The target was the bacterial small ribosomal subunit protein uS19.

Target sequence: MARSIKKGPFADDHLKKKVEAQSGSEKKQVIKTWSRRSTIFPDFIGHTFAVYDGRKHVPVFVTEDMVGHKLGEFAPTRTFKGHAADDKKTRR

Starting antibody Fv, numbered sequentially along each chain: VH: QVQLVQSGAEVKKPGASVKVSCKASGYTFTDLIANWMRQAPGQGLEWMGWIFAFNGYTTYADKFQGRVTFTLDTSISTAYMELSRLRSDDTAVYYCARLGLYGWNDDYWGQGTLVTVSS VL: DVVMTQSPLSLPVTLGQPASISCRSSQSRLQQPARSLRHWYLQKPGQSPQLLIYLVSKRYSGVPDRFSGSGSGTDFTLKISRVEAEDVGVYYCMQNLQQSLTFGQGTKLEIK

Predicted starting complex, target first:
């Protein structure tokens, strides 16, 4: 059965647990995650996530304006550098 | 409590390299996103790139790609910036910073390192 | 390749008077996260830069309430309601896109 596109925001449970475990902490550790699909909830604000970009984990510090977006939006994937293609185009 | 302490001023000749250190203390080093900036005399701030101490991931500003290298020594909580093939217009104060753009008292800059490239 | 353009570049002000500095991003289509990651720094003479305003309008810890920020679209503004002698220095706008940063050219505020 296909899921409705109106289904509410999603965050992996292990990610939510890690955030909760350090929400009251004075010193927050970086949270390593592969969960690019997780929605950024308000309680994620002030945490730094190391988000996988297909090669390495990229740091993403969560701010108020990022709430509702997906973590992966701030760690864009790149499998090919465009420099070689751009060089060929600039020969005009 | 949080401090970024940079190495001292350097005088270099054109064509040489310089390596500036930035020692972090007062928080977990692997959480550091070390941004590097420079400021030529009488000029504005120029971003050079950053290194993530968590895993060594780097991003270089296009202008410096191929001339700058960021490295780490986690055993002494230190980040490094090396700039090669120096020219006179590389004379500047170089800063490392942990940018606290997201609240709390997270914005910390090193004291700056003057690098003079003299012909 | 985002360029941040500040205006004015030189700002002489009489003590106690208001001051306003604007900054415009050259990126014609700013996504919501990119628009919100815009900040103001002050570099006082002989010092490292210090954060004043983050996320367009939020004052950093210890920044007096005479400093305020606002913004819409590609433009954002720093205002000082009453300039004091300690406000002298160079003001920089900055845009942080998580993967890169861009500073404006700087605005030198002086007491005339």
């Amino acid at each position: 059965m296909a899921r409705s596109i109106k289904k509410g925001p999603f965050a992996d449970d292990h990610l939510k647990k890690k955030v909760e475990a350090q929400s009251g902490s004075e010193k927050k550790q970086v949270i390593k995650t592969w969960s690019r699909r997780s929605t950024i909830f308000p309680d994620f604000i002030g945490h730094t996530f190391a988000v996988y970009d297909g090669r390495k984990h990229v740091p993403v510090f969560v701010t108020e304006d990022m709430v509702g977006h997906k973590l992966g939006e701030f760690a864009p994937t790149r499998t090919f550098k465009g420099h070689a293609a751009d060089d060929k185009k600039t020969r005009r | 409590q949080v401090q970024l302490v940079q190495s001292g001023a350097e005088v270099k000749k054109p064509g040489a390299s310089v390596k500036v250190s930035c020692k972090a203390s007062g928080y977990t080093f692997t959480d550091l996103i070390a941004n590097w900036m420079r400021q030529a005399p009488g000029q504005g701030l120029e971003w050079m790139g950053w290194i993530f101490a968590f895993n060594g991931y780097t991003t270089y500003a296009d202008k410096f790609q191929g001339r700058v290298t960021f490295t780490l020594d986690t055993s002494i909580s230190t980040a490094y910036m090396e700039l090669s093939r120096l020219r006179s217009d590389d004379t500047a104060v170089y800063y490392c910073a942990r940018l606290g753009l997201y609240g709390w008292n997270d914005d910390y800059w090193g004291q700056g390192t003057l690098v003079t490239v003299s012909s | 390749d985002v360029v941040m353009t500040q205006s004015p570049l030189s700002l002489p002000v009489t003590l106690g008077q208001p001051a306003s500095i604007s900054c415009r991003s050259s990126q014609s289509r700013l996504q919501q996260p990119a628009r919100s990651l815009r900040h103001w720094y002050l570099q006082k003479p002989g010092q490292s830069p210090q954060l004043l305003i983050y996320l367009v309008s939020k004052r950093y810890s210890g920044v007096p309430d005479r400093f305020s920020g606002s913004g819409s679209g590609t433009d954002f503004t720093l205002k000082i309601s009453r300039v004091e002698a300690e406000d002298v220095g160079v003001y920089y706008c900055m845009q942080n896109l998580q993967q890169s940063l861009t500073f404006g050219q700087g605005t030198k505020l002086e007491i005339k």

All structures and effects described here were computed, and none was confirmed by experiment.

## Step 1

VH Ile33Thr/Phe52Asp was predicted to be strongly deleterious relative to the starting design, the first reference. Both original side chains had rested on target Pro59, with VH Phe52 also covering target Val30 and Ala50. The variant could not be placed reliably, probably because polar groups suited this nonpolar patch poorly.

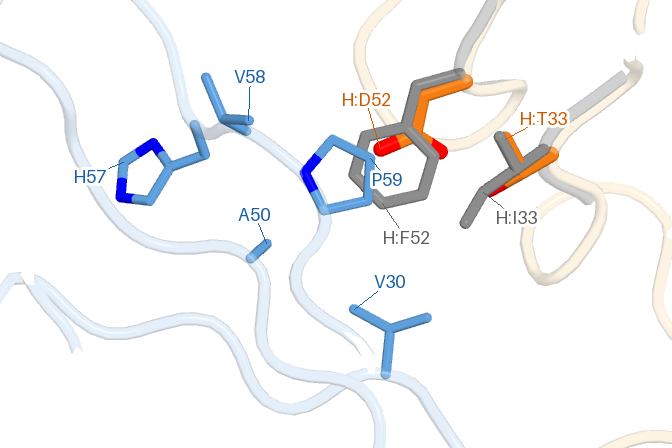
VH Ile33Thr/Phe52Asp overlaid on the reference pose, with old side chains gray, new ones orange, and target residues including Val30, Ala50 and Pro59 blue. These views use one predicted model apiece and draw its polar contacts as dashes; the description keeps to bonds found in a majority of the models.

## Step 2

Predicted affinity fell sharply with VH Trp50Arg/Phe52Gly. Two aromatic rings that had lain against target Pro59 gave way to a charged side chain and none at all. No dependable pose emerged, plausibly because the proline had lost much of its cover.

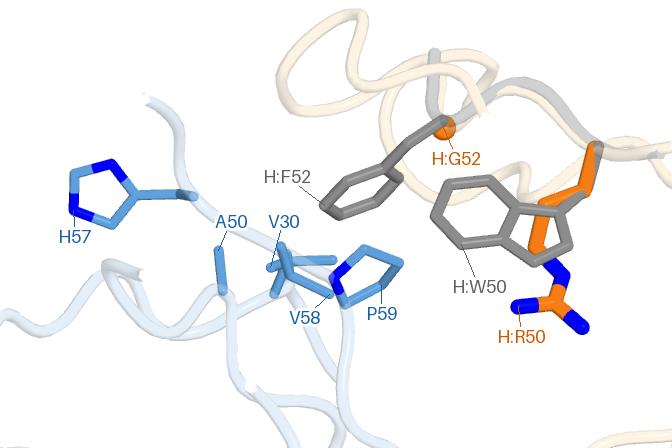
VH Trp50Arg/Phe52Gly overlaid on the reference pose near target Val30, Ala50 and Pro59.

## Step 3

VH Phe52Asn/VL Lys58Tyr was predicted to be very damaging. It removed both the ring on the target's nonpolar patch and the charge that formed a salt bridge with target Glu64. The complex became uncertain, and either loss could have been responsible.

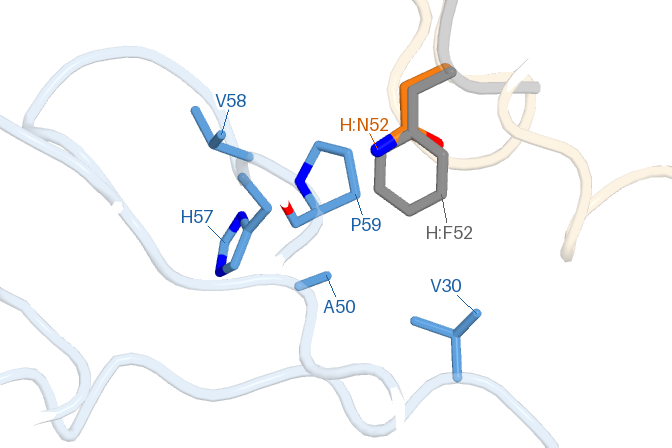
VH Phe52Asn overlaid on the reference pose near target Val30, Ala50 and Pro59.

## Step 4

The predicted effect of VL Ser36Arg/Gln99Arg was negative. The serine had hydrogen-bonded to target Asp65, while the glutamine only grazed target Phe74, Ala75 and Pro76. Two long cationic side chains may have been hard to accommodate, although no reliable pose was available to show this.

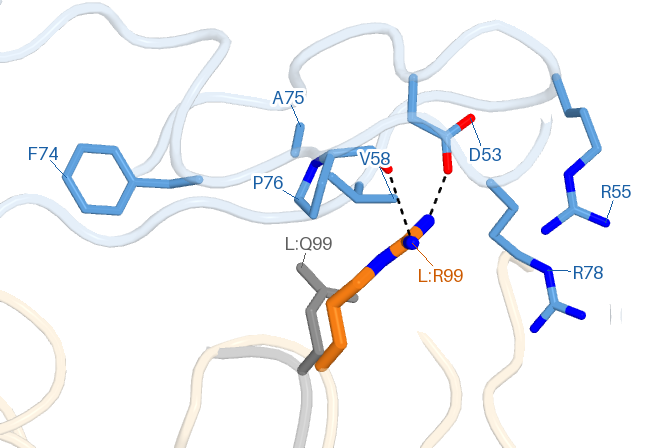
VL Gln99Arg near target Phe74, Ala75, Pro76 and Arg78.

## Step 5

VH Asp31Phe/Gly56Asp was predicted to be very harmful. VH Asp31 had lain against target Gln29 and Val30, hydrogen-bonding to the latter's backbone, and the glycine had skimmed target Lys56. The new geometry was unresolved, but a phenyl ring could not have supplied that hydrogen bond.

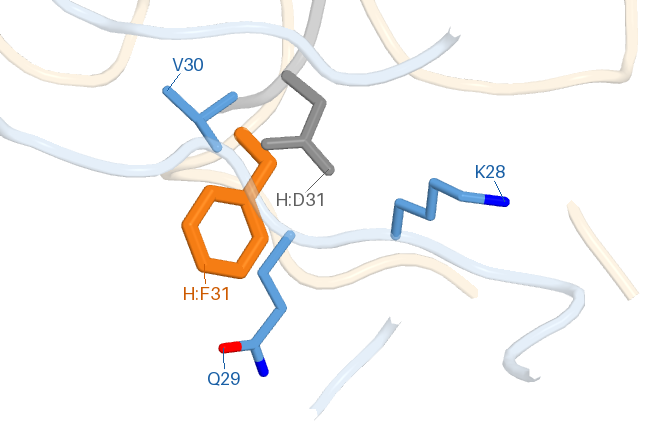
VH Asp31Phe beside target Lys28, Gln29 and Val30.

## Step 6

With VH Asp31Trp/Tyr57Asp, predicted affinity dropped steeply. The carboxylate that bonded to the target Val30 backbone was again removed, this time along with a ring resting on target Lys56 and Val58. Both losses may have contributed, and no convincing pose remained.

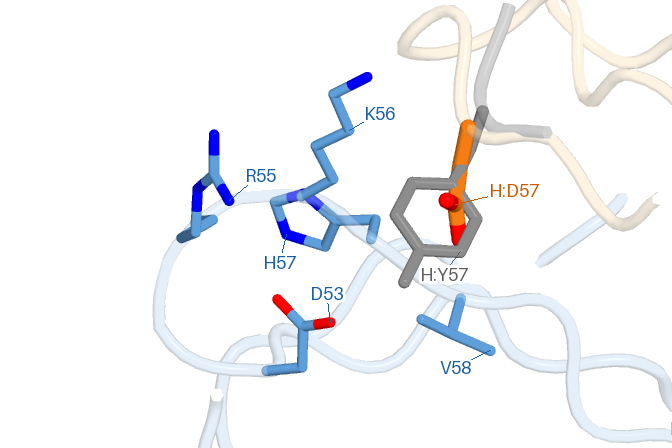
VH Tyr57Asp near target Lys56, His57 and Val58.

## Step 7

VH Asn55Ser/VL Leu101Ile was predicted to be beneficial and became the reference. Serine kept the asparagine's hydrogen bond to the backbone of target His57 and also nestled against that residue. The pose shifted, and VH Phe52 reached the histidine too. The shorter donor may have allowed a closer fit, though its effect was not separated from that of the VL replacement, where neither residue made lasting target contact.

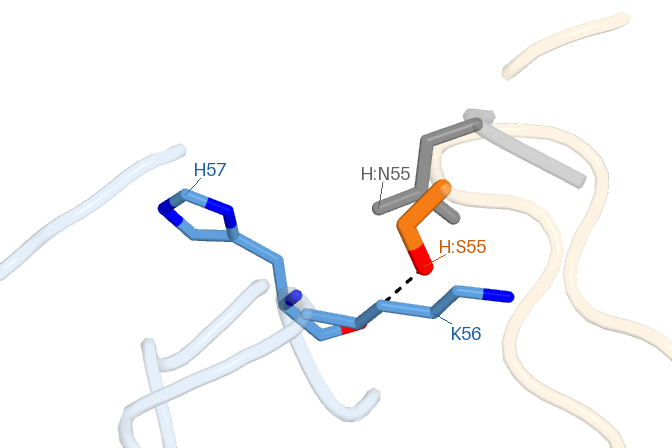
VH Asn55Ser beside target Lys56 and His57.

## Step 8

Predicted affinity rose greatly with VH Trp50Tyr/Leu101Met, and both replacements were carried into the new reference. Tyrosine preserved the contact with target Pro59, while the flexible methionine settled onto target Phe61, which leucine had only brushed. Elsewhere, VH Tyr57 gained packing and a hydrogen bond with target Arg78, and VH Trp104 met target Glu26. The benefit may therefore have been spread across the interface.

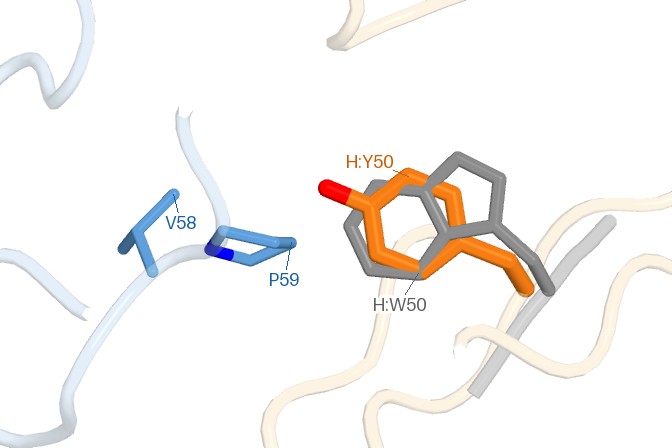
VH Trp50Tyr beside target Val58 and Pro59.

## Step 9

VH Tyr50Trp/VL Arg35Lys was predicted to be deleterious. The arginine had packed against target Met66 and Phe74 and used its backbone to bond to target Asp65, whereas lysine made only glancing contacts. Tryptophan still met target Pro59, and VH Phe54 gained contact with target His57. Charge alone apparently did not preserve the arginine's fit, although the VH reversion may also have mattered.

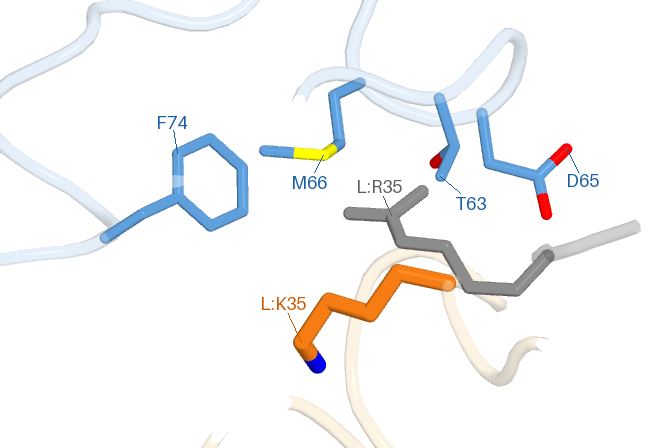
VL Arg35Lys near target Thr63, Asp65, Met66 and Phe74.

## Step 10

VL Gln31Lys/Gln32Leu was predicted to be neutral, and the reference was retained. Neither glutamine had engaged the target consistently, nor did the lysine, and the leucine merely grazed target Asp65 and His69. These positions seemed peripheral to recognition.

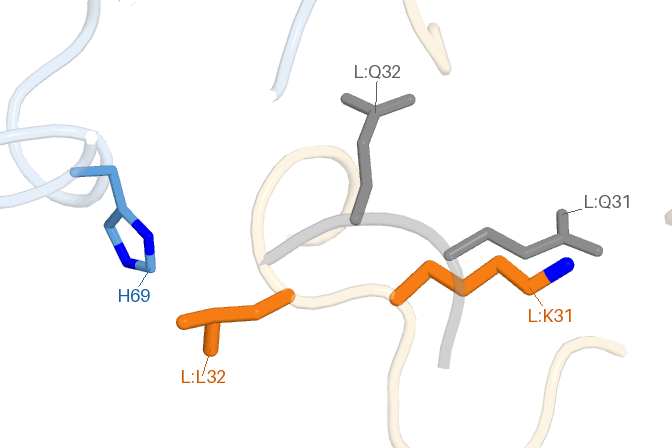
VL Gln31Lys/Gln32Leu near target His69.

## Step 11

For VH Tyr50Trp/VL Gln32Leu, the predicted effect was negative. Tryptophan stayed on target Pro59, but VH Tyr57 lost its hold on target Arg78. The leucine made no stable contact and had been tolerated in step 10, which pointed to the VH reversion. The smaller ring of tyrosine probably fitted this site better.

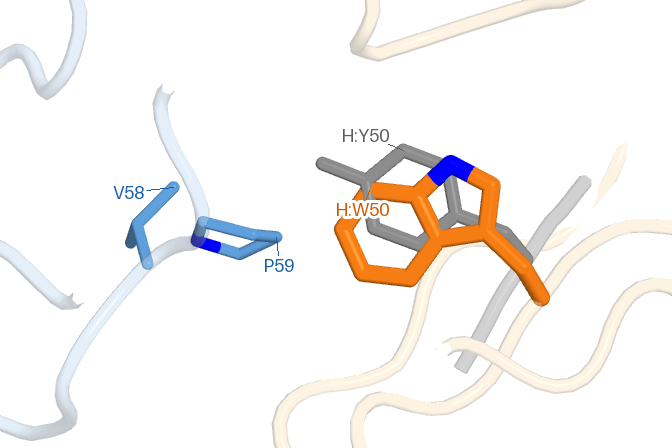
VH Tyr50Trp beside target Val58 and Pro59.

## Step 12

VH Ser55Thr/VL Ser36Tyr was predicted to be highly damaging. Threonine retained the contacts with target His57, and its backbone bonded to target Lys56, but the backbone bond from VL position 36 to target Asp65 disappeared. In the shifted pose, VH Trp104 left target Glu26 and VL Gln98 stopped packing against target Phe61. New VL hydrogen bonds to the backbones of target Glu73 and Phe74 apparently did not offset the cost of enlarging the two serines.

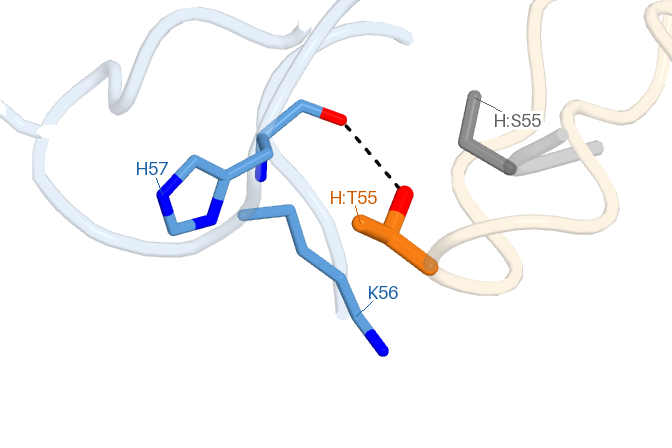
VH Ser55Thr beside target Lys56 and His57.

## Step 13

Predicted affinity fell with VH Phe54Val/VL Pro33Val. The VH valine reached target Val30 but not Lys32 or Ala50, which the ring had also spanned. The VL valine kept target Phe74 but lost target His69. Contacts with target Arg78 and Glu26 vanished as well, and the reduced coverage probably outweighed a new bond from VL Gln99 to the target Phe74 backbone.

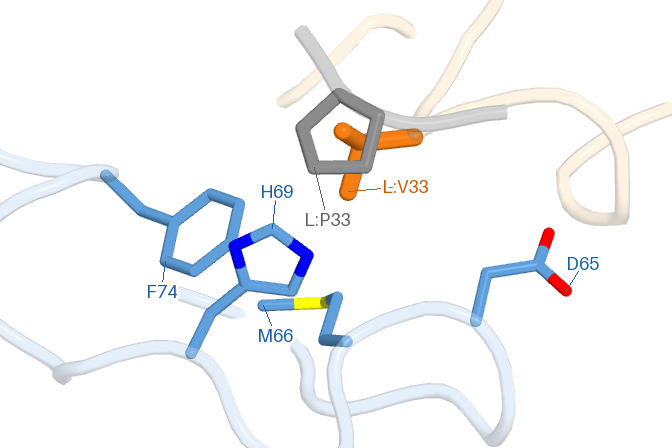
VL Pro33Val near target His69 and Phe74.

## Step 14

VH Tyr50Ile/VL Arg35Thr had a strongly negative predicted effect. Short, branched side chains replaced the ring on target Pro59 and the long arginine on target Met66 and Phe74. They may have lacked the necessary reach, but the variant's placement was too uncertain to tell.

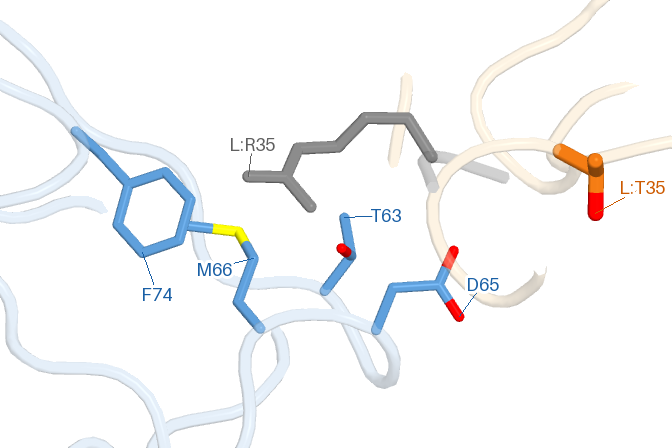
VL Arg35Thr overlaid on the reference pose near target Asp65, Met66 and Phe74.

## Step 15

VH Tyr57Glu/VL Pro33Tyr was predicted to be severely deleterious. Glutamate kept target Lys56 and bonded to the target His57 backbone, but lost target Val58 and, despite their complementary charges, Arg78. The VL tyrosine retained proline's partners, target His69 and Phe74. As the pose moved, hydrogen bonds formed to target Lys56 and Thr63, while VH Asp31 left target Val30 and VH Ser55 no longer packed against target His57. The VH losses offered the likeliest explanation, though either replacement could have driven the shift.

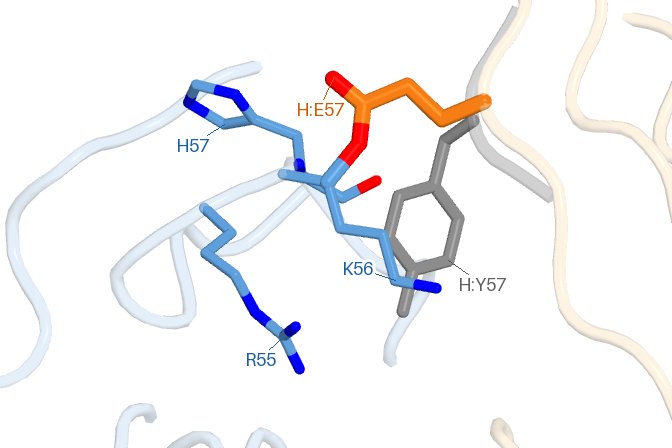
VH Tyr57Glu near target Arg55, Lys56 and His57, with the old binder overlaid on the new pose.

## Step 16

A large fall in predicted affinity followed VH Ser55Thr/VL Arg35Ser. Threonine again preserved the interactions with target His57. The VL serine retained target Phe74 but lost target Met66 and the bond to target Asp65, and VH Trp104 parted from target Glu26. Shortening the arginine was a plausible cause, yet threonine had also featured in step 12 and could not be excluded.

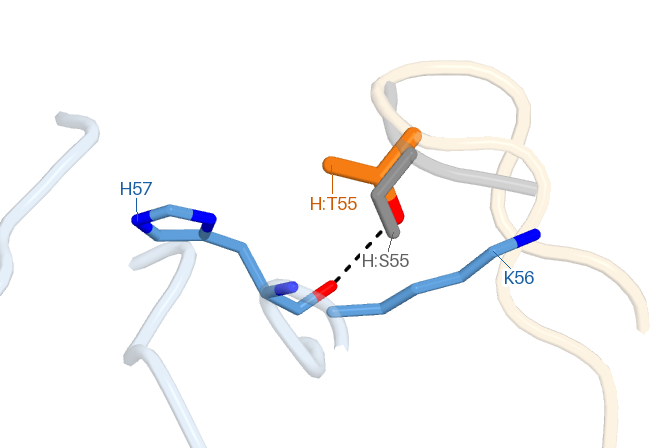
VH Ser55Thr next to target Lys56 and His57.

## Step 17

VL Leu37Gly/Gln98Thr was predicted to be harmful. Glycine gave up the leucine's contacts with target Phe61 and Thr63. The glutamine had touched target Phe61 and bonded to its backbone, whereas threonine met target Phe74 instead. VH Met101 also lost target Phe61, and VH Tyr57 lost target Arg78, suggesting that the disturbance extended to both chains.

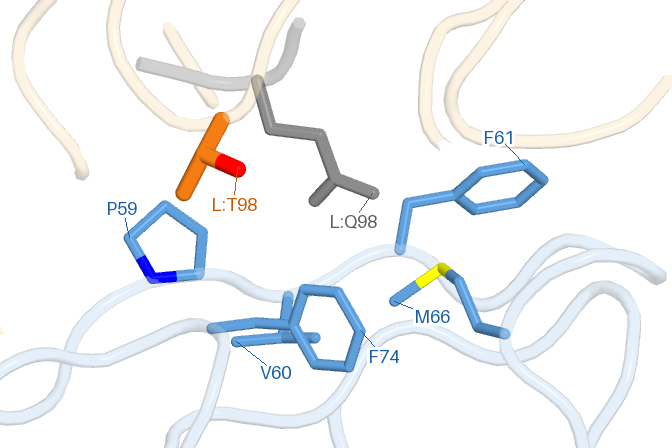
VL Gln98Thr near target Phe61, Met66 and Phe74.

## Step 18

The predicted effect of VH Ser55Ile/VL Leu37Met was strongly negative. Isoleucine lacked the hydroxyl that had bonded to the target His57 backbone, and methionine altered the side chain lying against target Phe61 and Thr63. Without a trustworthy pose, the missing bond remained only a possible explanation.

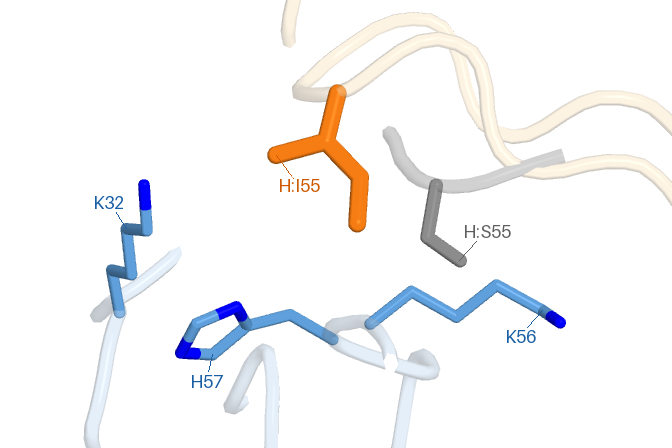
VH Ser55Ile near target Lys32, Lys56 and His57.

## The resulting design

The best design overall was the reference from step 8, carrying VH Trp50Tyr/Asn55Ser/Leu101Met and VL Leu101Ile. Its interface was modelled with confidence, and its predicted affinity was far above that of the start.

Final sequence: VH: QVQLVQSGAEVKKPGASVKVSCKASGYTFTDLIANWMRQAPGQGLEWMGYIFAFSGYTTYADKFQGRVTFTLDTSISTAYMELSRLRSDDTAVYYCARLGMYGWNDDYWGQGTLVTVSS VL: DVVMTQSPLSLPVTLGQPASISCRSSQSRLQQPARSLRHWYLQKPGQSPQLLIYLVSKRYSGVPDRFSGSGSGTDFTLKISRVEAEDVGVYYCMQNLQQSITFGQGTKLEIK

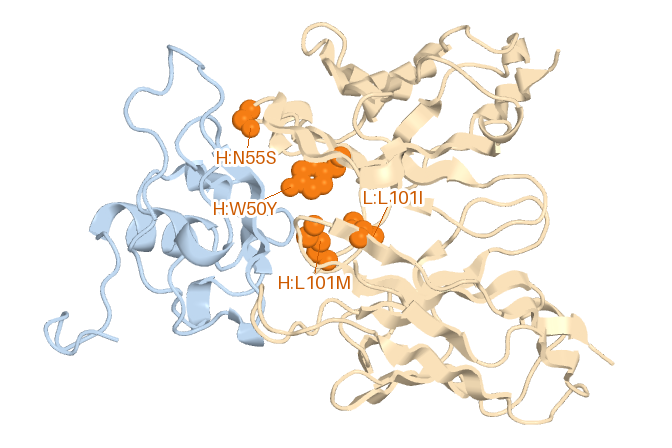
The final complex, with the target pale blue, the binder pale orange and side chains differing from the start as orange spheres.

The predictions favored aromatic cover for the target's exposed strands: tyrosine rather than tryptophan at VH 50 on target Pro59, phenylalanines at VH 52 and 54 over target Val30 and Ala50, and VH Tyr57 reaching target Val58 and Arg78. Around target Phe61 they favored the largely nonpolar VH Met101, VH Tyr102 and VL Leu37. Near target Phe74, they preferred VL Pro33 and the long side chain of VL Arg35.

The favored polar residues were VH Asp31, VH Ser55 and VL Gln98, which bonded to the target backbone, and the small VL Ser36 beside target Asp65. VL 31 and 32 appeared to tolerate change. Because replacements came in pairs, individual preferences remained inferences. Taken together, the predictions argued against trading the interface rings for small or charged residues, putting a ring in place of VH Asp31, enlarging VH Ser55 or VL Ser36, and shortening VL Arg35, Leu37 or Gln98.